A binder for this (2Fe-2S)-binding protein from Paracoccaceae faces a chemically mixed site, built largely of loops, where greasy side chains lie among charged groups and backbone atoms. Covering such a surface displaces water, so the binder must fit the nonpolar parts while supplying partners for the polar ones.

Target sequence: MIWTELSSAPPLGTVVPGGDLQSGARAVTVTTDAGDFPLLLVMTDDGIKGFVNACPHQFLPLDYRSPHLMSHDGTKLMCSAHGAIFDARTGDGVGGHGLGCSLSPVPLHRTDGQLVIGSRTP

Starting nanobody: QVQLVESGGGLVQAGGSLRLSCAASGFTGIIDIQAWYRQAPGKEREWVAAIIVKTGTTKYADSVKGRFTISRDNAKNTVYLQMNSLKPEDTAVYYCYVLSERFYWGQGTQVTVSA

Computed backbone of the complex, before any changes:
Amino acid sequence: MIWTELSSAPPLGTVVPGGDLQSGARAVTVTTDAGDFPLLLVMTDDGIKGFVNACPHQFLPLDYRSPHLMSHDGTKLMCSAHGAIFDARTGDGVGGHGLGCSLSPVPLHRTDGQLVIGSRTP
Amino acid sequence: QVQLVESGGGLVQAGGSLRLSCAASGFTGIIDIQAWYRQAPGKEREWVAAIIVKTGTTKYADSVKGRFTISRDNAKNTVYLQMNSLKPEDTAVYYCYVLSERFYWGQGTQVTVSA
């Protein structure tokens, strides 16, 4: 699934709530005229990453059963619904029911201290 | 107020067919995904099929591929599950699922497949 396939996908440049995230993962809703987009924010050593907050095989939010999604070392995301394990930077499945699938990345960048939808253009 | 109403469950012999419906009403936001889940006694709820509303893309659990078909009537905001070649292991309560501003579950409809 590509994040723009959802009807609620926000326009590029939309400001994301919860961009003050310092550690761990946070489920947020990005509300625009297009709808309410389910976004998962993840702090990694490579900065904040975004994914569609829907597990790739079952379409449940990753935080369905528990808000505690990150491994202690901050390198893995664990889907609370069915125990799939993903790389926190890439969203690639690395363990459990996540093998052979990936989270859907959502491009994010900072501009003027705000976290926004889209890739930074040089 | 949001309501999801399943219908079409019942008792059927192995090899038979049923068509489930889930009528969605009261949504004020955009619906992103509609899906079907099922739960057999003593088991965890498991995903069966999904449709991405914008593109019409469908996805199926391996256990039902080729036997079940998910479809949607956009005008009625209703999703269907056509279940063919039913097996006793398909016996479960079937739940409608919608992802919109948040996730929603229906109340479920019982499907019983006798040998």

Nothing here was measured in a laboratory: all structures and effects on binding are computed predictions. Numbering runs sequentially along each chain, without an antibody scheme. Substitutions are always in the binder, and the residues they touch belong to the target. Each variant is built on, and compared with, the best design so far, called the working design.

## Variant 1: Three loops

Q: Ile31 in CDR1 grazes Ser7. In CDR2, Ile52 rests on Met1 and Glu5, and Lys59 on Phe59. Tyr97 in CDR3 lies against Phe59 and Leu60 and hydrogen-bonds to the Phe59 backbone. What follows from Ile31 to Met, Ile52 to Leu, Lys59 to Arg and Tyr97 to His?

A: The variant ranks far worse and is dropped. The model cannot place it reliably, so no one substitution can be blamed.

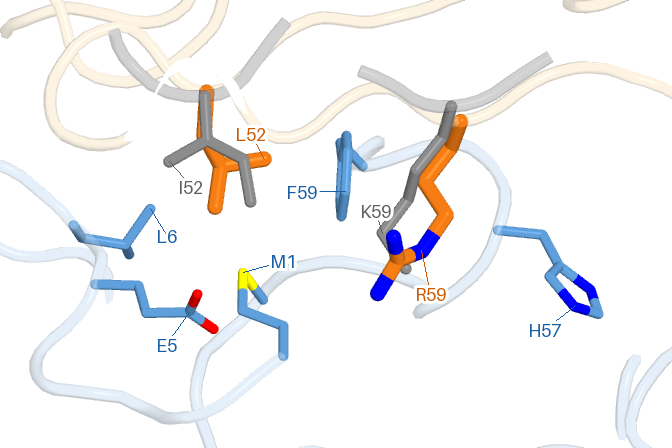
Ile52 to Leu and Lys59 to Arg near target Met1, Glu5 and Phe59, with old side chains gray, new ones orange and target residues blue. Throughout, dashed lines are the polar contacts of just the one model drawn; the description keeps to bonds found in a majority of the models.

## Variant 2: Positions 32 and 97

Q: Asp32 in CDR1 touches Leu6 and hydrogen-bonds to Ser8 and the backbone of Ser7 and Ser8. How does Asp32 to Ser fare with Tyr97 to Leu, beside target Phe59?

A: By the model, it is much less likely to bind, and its position is uncertain. Serine is shorter and leucine lacks a hydroxyl, so either could forfeit hydrogen bonds.

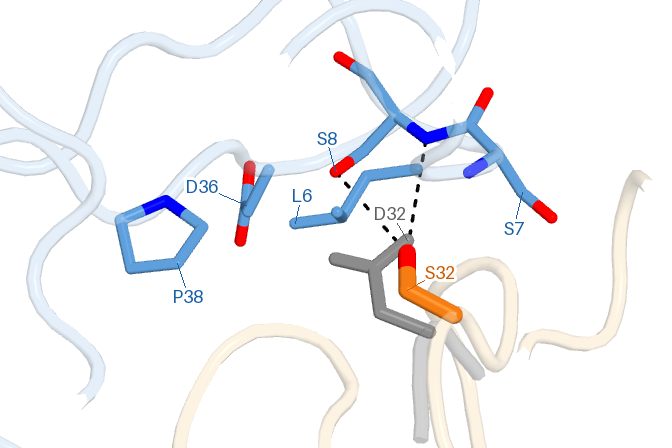
Asp32 to Ser beside target Leu6, Ser7 and Ser8.

## Variant 3: Two charged replacements

Q: Ile30 in CDR1 contacts Ser7 and Gly35. Lys54 in CDR2 lies along Glu5, Leu6 and Ser7, hydrogen-bonding to the Thr4 backbone. What do Ile30 to Glu and Lys54 to Arg do?

A: The predicted effect is negative. Glu30 keeps only Ser7, while Arg54 retains the hydrogen bond but loses Leu6. Reduced packing may be the cost.

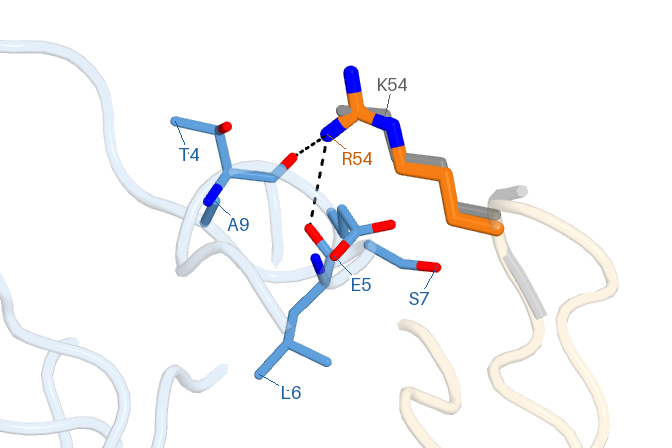
Lys54 to Arg beside target Thr4, Glu5, Leu6 and Ser7.

## Variant 4: Valine and glutamate

Q: Ile31 brushes Ser7, and Tyr97 covers Phe59 and Leu60. Where does Ile31 to Val with Tyr97 to Glu rank?

A: Far lower, with no dependable arrangement of the complex. A carboxylate is costly to bury against greasy residues, making Glu97 the likelier cause.

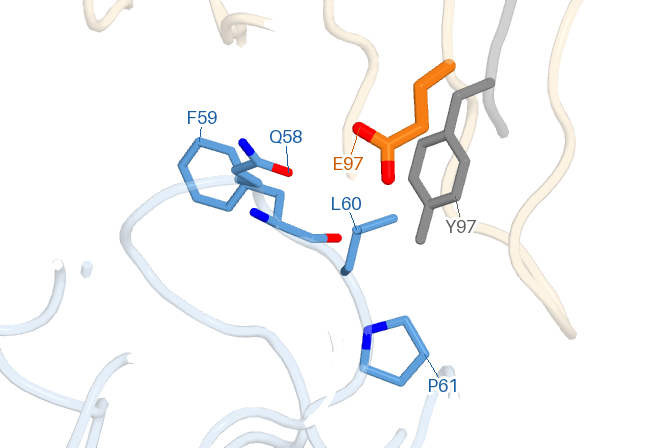
Tyr97 to Glu near target Phe59 and Leu60.

## Variant 5: Near two target acids

Q: Ile52 and Thr55 in CDR2 both touch Glu5. In CDR3, Glu101 meets Asp36, which Ser100 only skims. What comes of Ile52 to Val, Thr55 to Glu, Ser100 to Asn and Glu101 to Asp?

A: The predicted effect is strongly negative, and the binding geometry is unresolved. A new acid beside Glu5 could repel it, and valine could pack less fully.

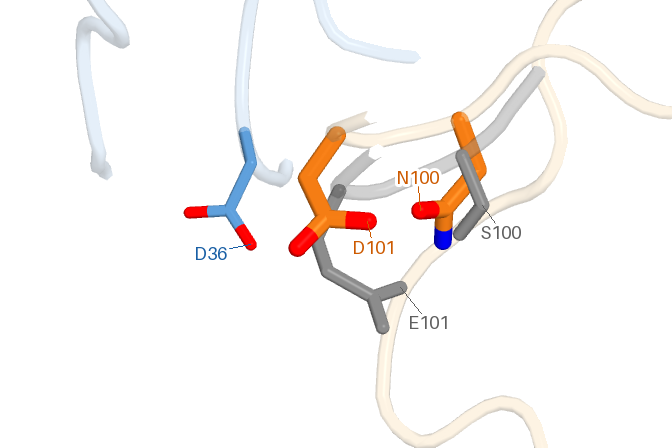
Glu101 to Asp and Ser100 to Asn near target Asp36.

## Variant 6: Position 29

Q: Gly29 in CDR1 has no lasting contact with the target. What happens with Gly29 to Ser?

A: It ranks better and becomes the working design. Ser29 hydrogen-bonds to Asp36, and binder Ile30 trades Gly35 for Ser8. This lone substitution earns the credit, probably by offering the acid a hydrogen-bond donor.

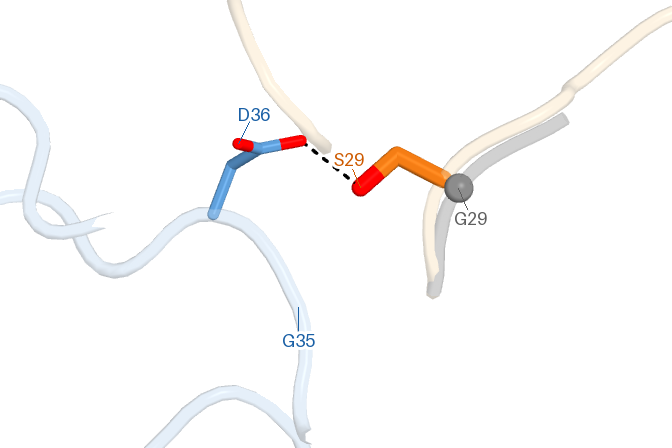
Gly29 to Ser beside target Gly35 and Asp36.

## Variant 7: Moving a ring

Q: Ser29 bonds to Asp36, and Phe103 in CDR3 sits against Pro61 and Tyr64. How do Ser29 to Phe and Phe103 to Gln fare?

A: The pair ranks lower. Phe29 hardly reaches Asp36 and lacks the hydrogen bond, and binder Ile30 loses Ser8. Gln103 keeps both neighbors, though a polar amide may suit their rings less well.

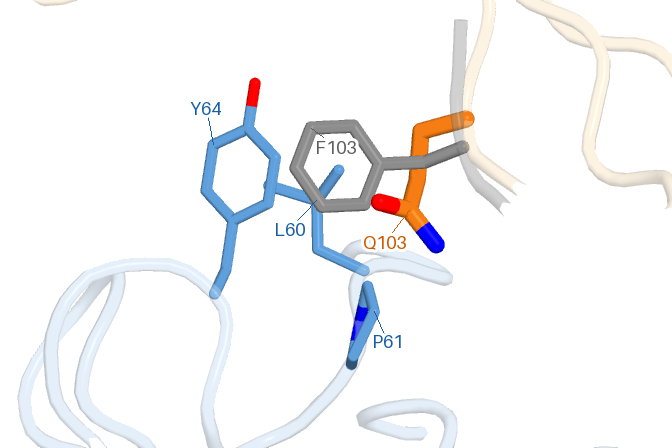
Phe103 to Gln beside target Pro61 and Tyr64.

## Variant 8: Within CDR2

Q: Ile52 covers Met1 and Glu5, while Thr57 just brushes Glu5. What is the effect of Ile52 to Ser with Thr57 to His?

A: The model finds binding far less likely and offers no trustworthy complex. Serine would remove much of the nonpolar surface facing Met1, although histidine may contribute too.

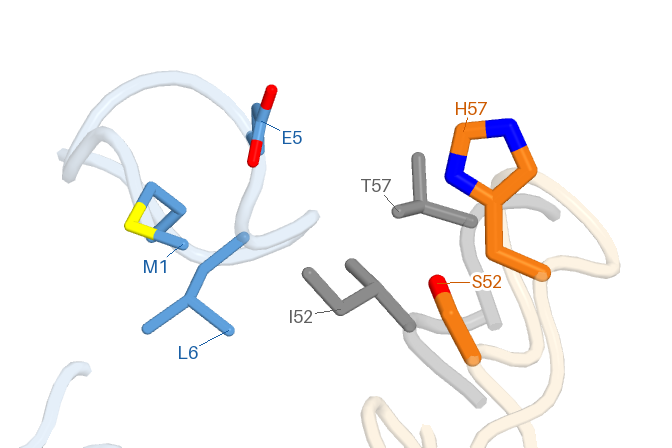
Ile52 to Ser and Thr57 to His near target Met1 and Glu5.

## Variant 9: Smaller side chains

Q: Ile30 now touches Ser7 and Ser8, Ile52 meets Met1, Tyr97 meets Phe59, and Phe103 meets Pro61 and Tyr64. What about Ile30 to Val, Ile52 to Gly, Tyr97 to Ser and Phe103 to Met?

A: This variant ranks much worse and cannot be positioned with confidence. Trimming so many side chains plausibly leaves gaps across the interface.

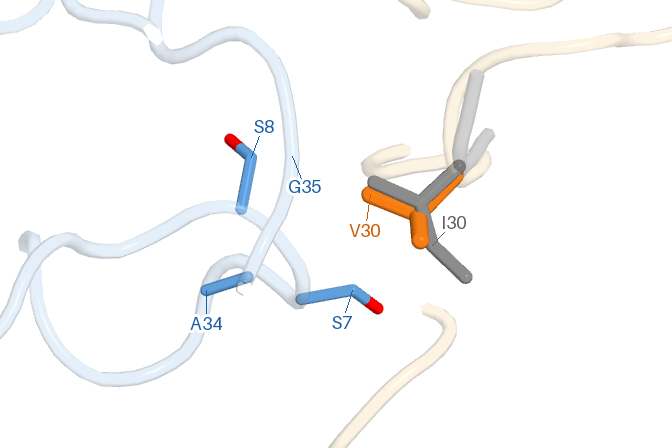
Ile30 to Val near target Ser7, Ser8 and Gly35.

## Variant 10: An amide and a methyl

Q: Asp32 bonds to Ser7 and Ser8, and Ser100 skims Asp36. What do Asp32 to Asn and Ser100 to Thr bring?

A: The predicted effect is positive, and both are carried forward. Asn32 preserves the old contacts, and Thr100 lightly touches Asp36 and Pro38. Elsewhere, binder Ser29 settles against Asp36, Tyr37 against Gln58, and the Ile31 backbone bonds to Ser7. A neutral amide may be cheaper to bury, but neither substitution is tested alone.

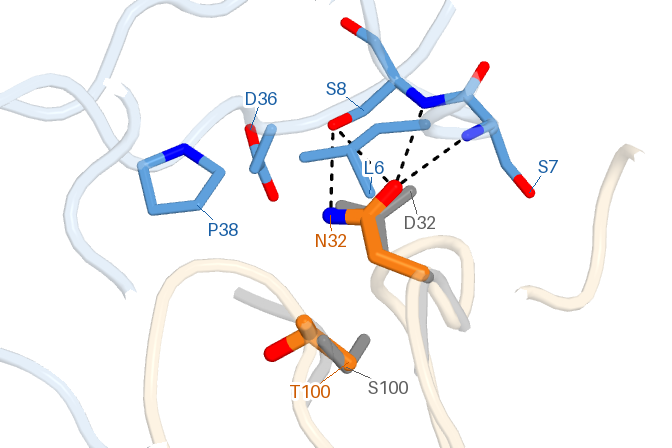
Asp32 to Asn and Ser100 to Thr with target Ser7, Ser8, Asp36 and Pro38.

## Variant 11: Position 57

Q: Thr57 makes glancing contact with Glu5. What does Thr57 to Ala do?

A: The ranking is about the same, so the working design stays. Ala57 has no persistent contact, while binder Lys59 gains a hydrogen bond to the Pro56 backbone. The threonine apparently contributes little.

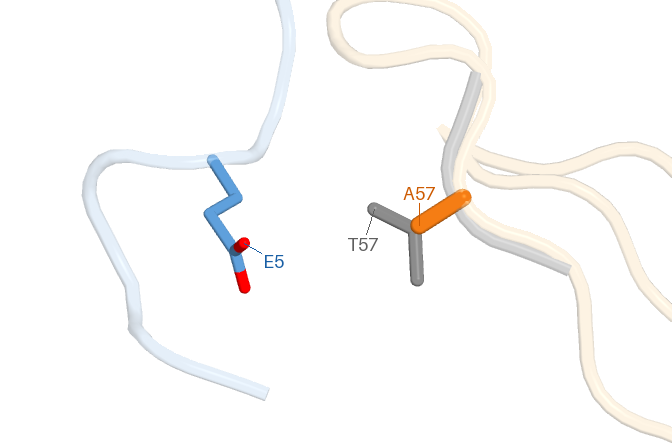
Thr57 to Ala near target Glu5.

## Variant 12: Rearranging aromatics

Q: Val53 in CDR2 grazes Ser7, Lys54 bonds to Thr4, Tyr97 bonds to Phe59, and Leu99 in CDR3 rests on Pro61. How do Val53 to Phe, Lys54 to Tyr, Tyr97 to Leu and Leu99 to Phe rank?

A: Far worse, with no reliable placement. The new rings may crowd the interface, and both backbone hydrogen bonds are at risk.

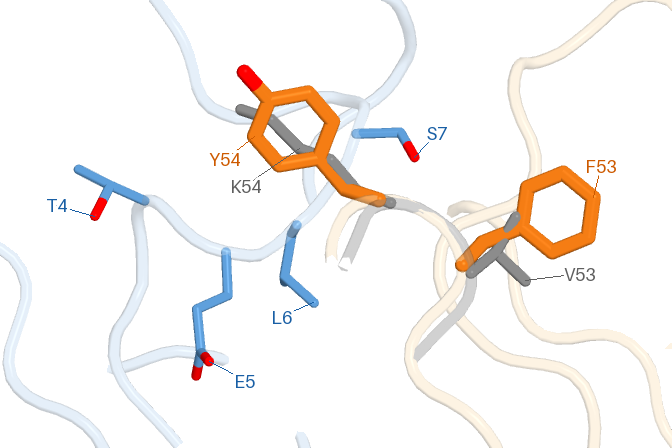
Lys54 to Tyr and Val53 to Phe near target Thr4, Glu5 and Ser7.

## Variant 13: Position 59

Q: Binder Lys59 lies against target Phe59. What does Lys59 to Arg do alone?

A: The predicted effect is neutral, and lysine stays. Arg59 keeps Phe59 and adds a hydrogen bond to the Pro56 backbone, without evident benefit. This suggests that the other substitutions drove the result in variant 1.

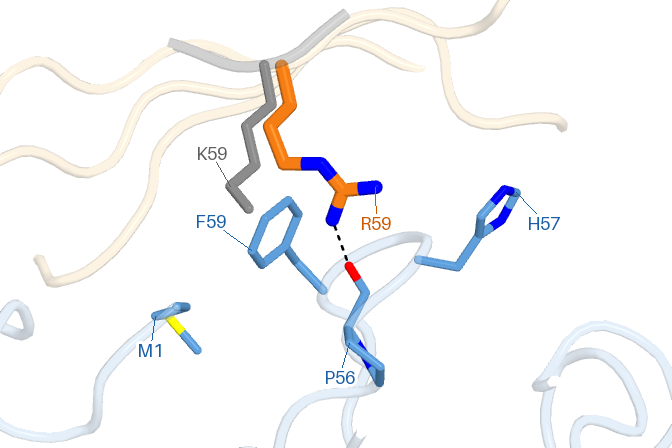
Lys59 to Arg beside target Pro56 and Phe59.

## Variant 14: Nonpolar replacements

Q: Lys54 spans Thr4 to Ser7, Lys59 and Tyr97 touch Phe59, and Phe103 touches Pro61 and Tyr64. What follows from Lys54 to Val, Lys59 to Leu, Tyr97 to Val and Phe103 to Met?

A: The variant ranks far lower. Val54 keeps only Ser7, Val97 has no stable contact, and Leu59 stays on Phe59. Met103 exchanges Pro61 for Leu60, which binder Trp105 loses. The valines seem too short for packing, and their side chains cannot hydrogen-bond.

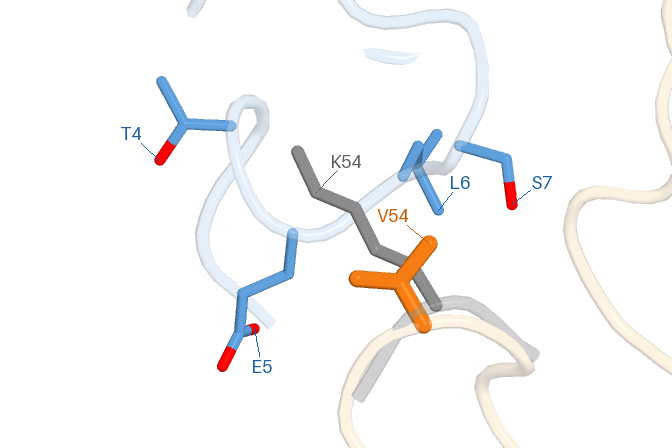
Lys54 to Val near target Thr4, Glu5, Leu6 and Ser7.

## Variant 15: Two asparagines

Q: Thr55 rests on Glu5, and Tyr97 on Phe59 and Leu60. What results from Thr55 to Asn with Tyr97 to Asn?

A: It is less likely to bind, by the model. Asn55 hydrogen-bonds to Glu5, but Asn97 falls out of steady contact. Binder Trp47 shifts from Phe59 to His57, Tyr37 loses packing against Gln58, and Ile31 loses its bond to Ser7. These losses probably outweigh the new bond.

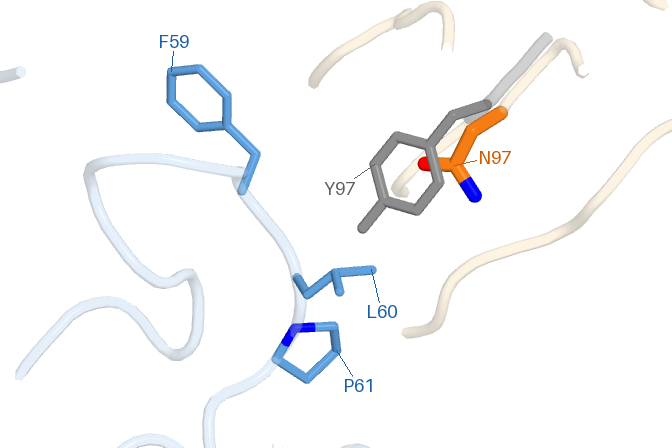
Tyr97 to Asn near target Phe59 and Leu60.

## Variant 16: Around Asp36 and Glu5

Q: Ser29 bonds to Asp36, Ile30 touches Ser7 and Ser8, and Thr57 brushes Glu5. Glu101 meets target Thr29 and Asp36, placing like charges close together. How do Ser29 to Thr, Ile30 to Pro, Thr57 to Lys and Glu101 to Ala fare?

A: The variant ranks higher, and all four are kept. Binder Thr29 lies against Asp36 and bonds to its backbone, Pro30 rests on Ala34, and Lys57 forms a salt bridge with Glu5. Ala101 fits against target Thr29, Asp36 and Pro38. Binder Lys59 also bonds to the Pro56 backbone, while Tyr37 loses packing against Gln58. Better charge matching is a plausible reason, though individual contributions are unknown.

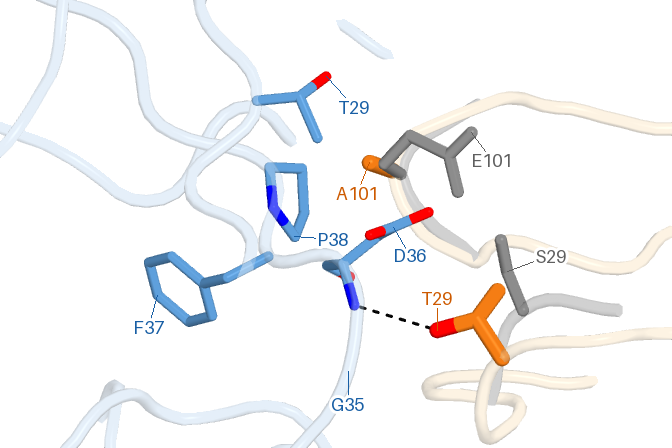
Glu101 to Ala and Ser29 to Thr beside target Thr29, Asp36 and Pro38.

## What this target wants

Variant 16 is the best overall, ranking far above the start with a confidently predicted interface.

Final nanobody: QVQLVESGGGLVQAGGSLRLSCAASGFTTPINIQAWYRQAPGKEREWVAAIIVKTGKTKYADSVKGRFTISRDNAKNTVYLQMNSLKPEDTAVYYCYVLTARFYWGQGTQVTVSA

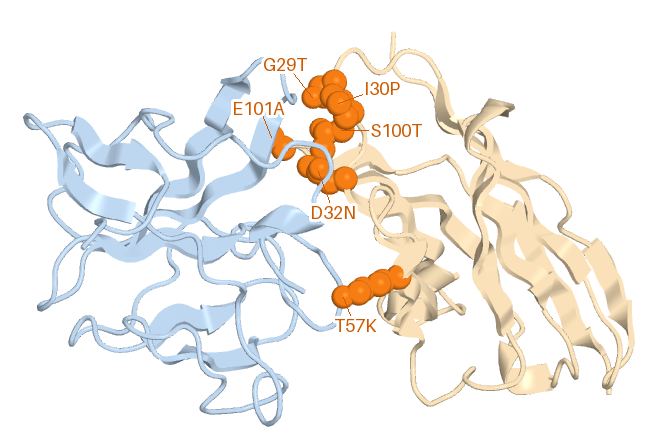
The final complex, with the target pale blue, the binder pale orange and side chains that differ from the start as orange spheres.

The predictions favor large nonpolar side chains over target Phe59, Leu60, Pro61 and Tyr64, supplied by binder Ile33, Tyr37, Tyr97, Leu99, Phe103 and Trp105. Tyr97 combines packing with a backbone hydrogen bond, and binder Ile52 covers target Met1. Every variant replacing either ranks lower, although always with other substitutions present.

Along target Thr4 to Ser8, the model favors hydrogen-bonding partners such as binder Lys54 and Asn32. Near target Asp36, it prefers serine or threonine at binder position 29, the only gain shown by a lone substitution. The best design also has small, neutral Ala101 there and Lys57 opposite target Glu5, while framework Glu44 pairs with target Arg65. Binder position 59 accepts lysine or arginine.

The predictions argue against shrinking binder positions 52 and 97, giving up the reach of Lys54, or placing acids beside target Glu5, Asp36 or the Phe59 patch.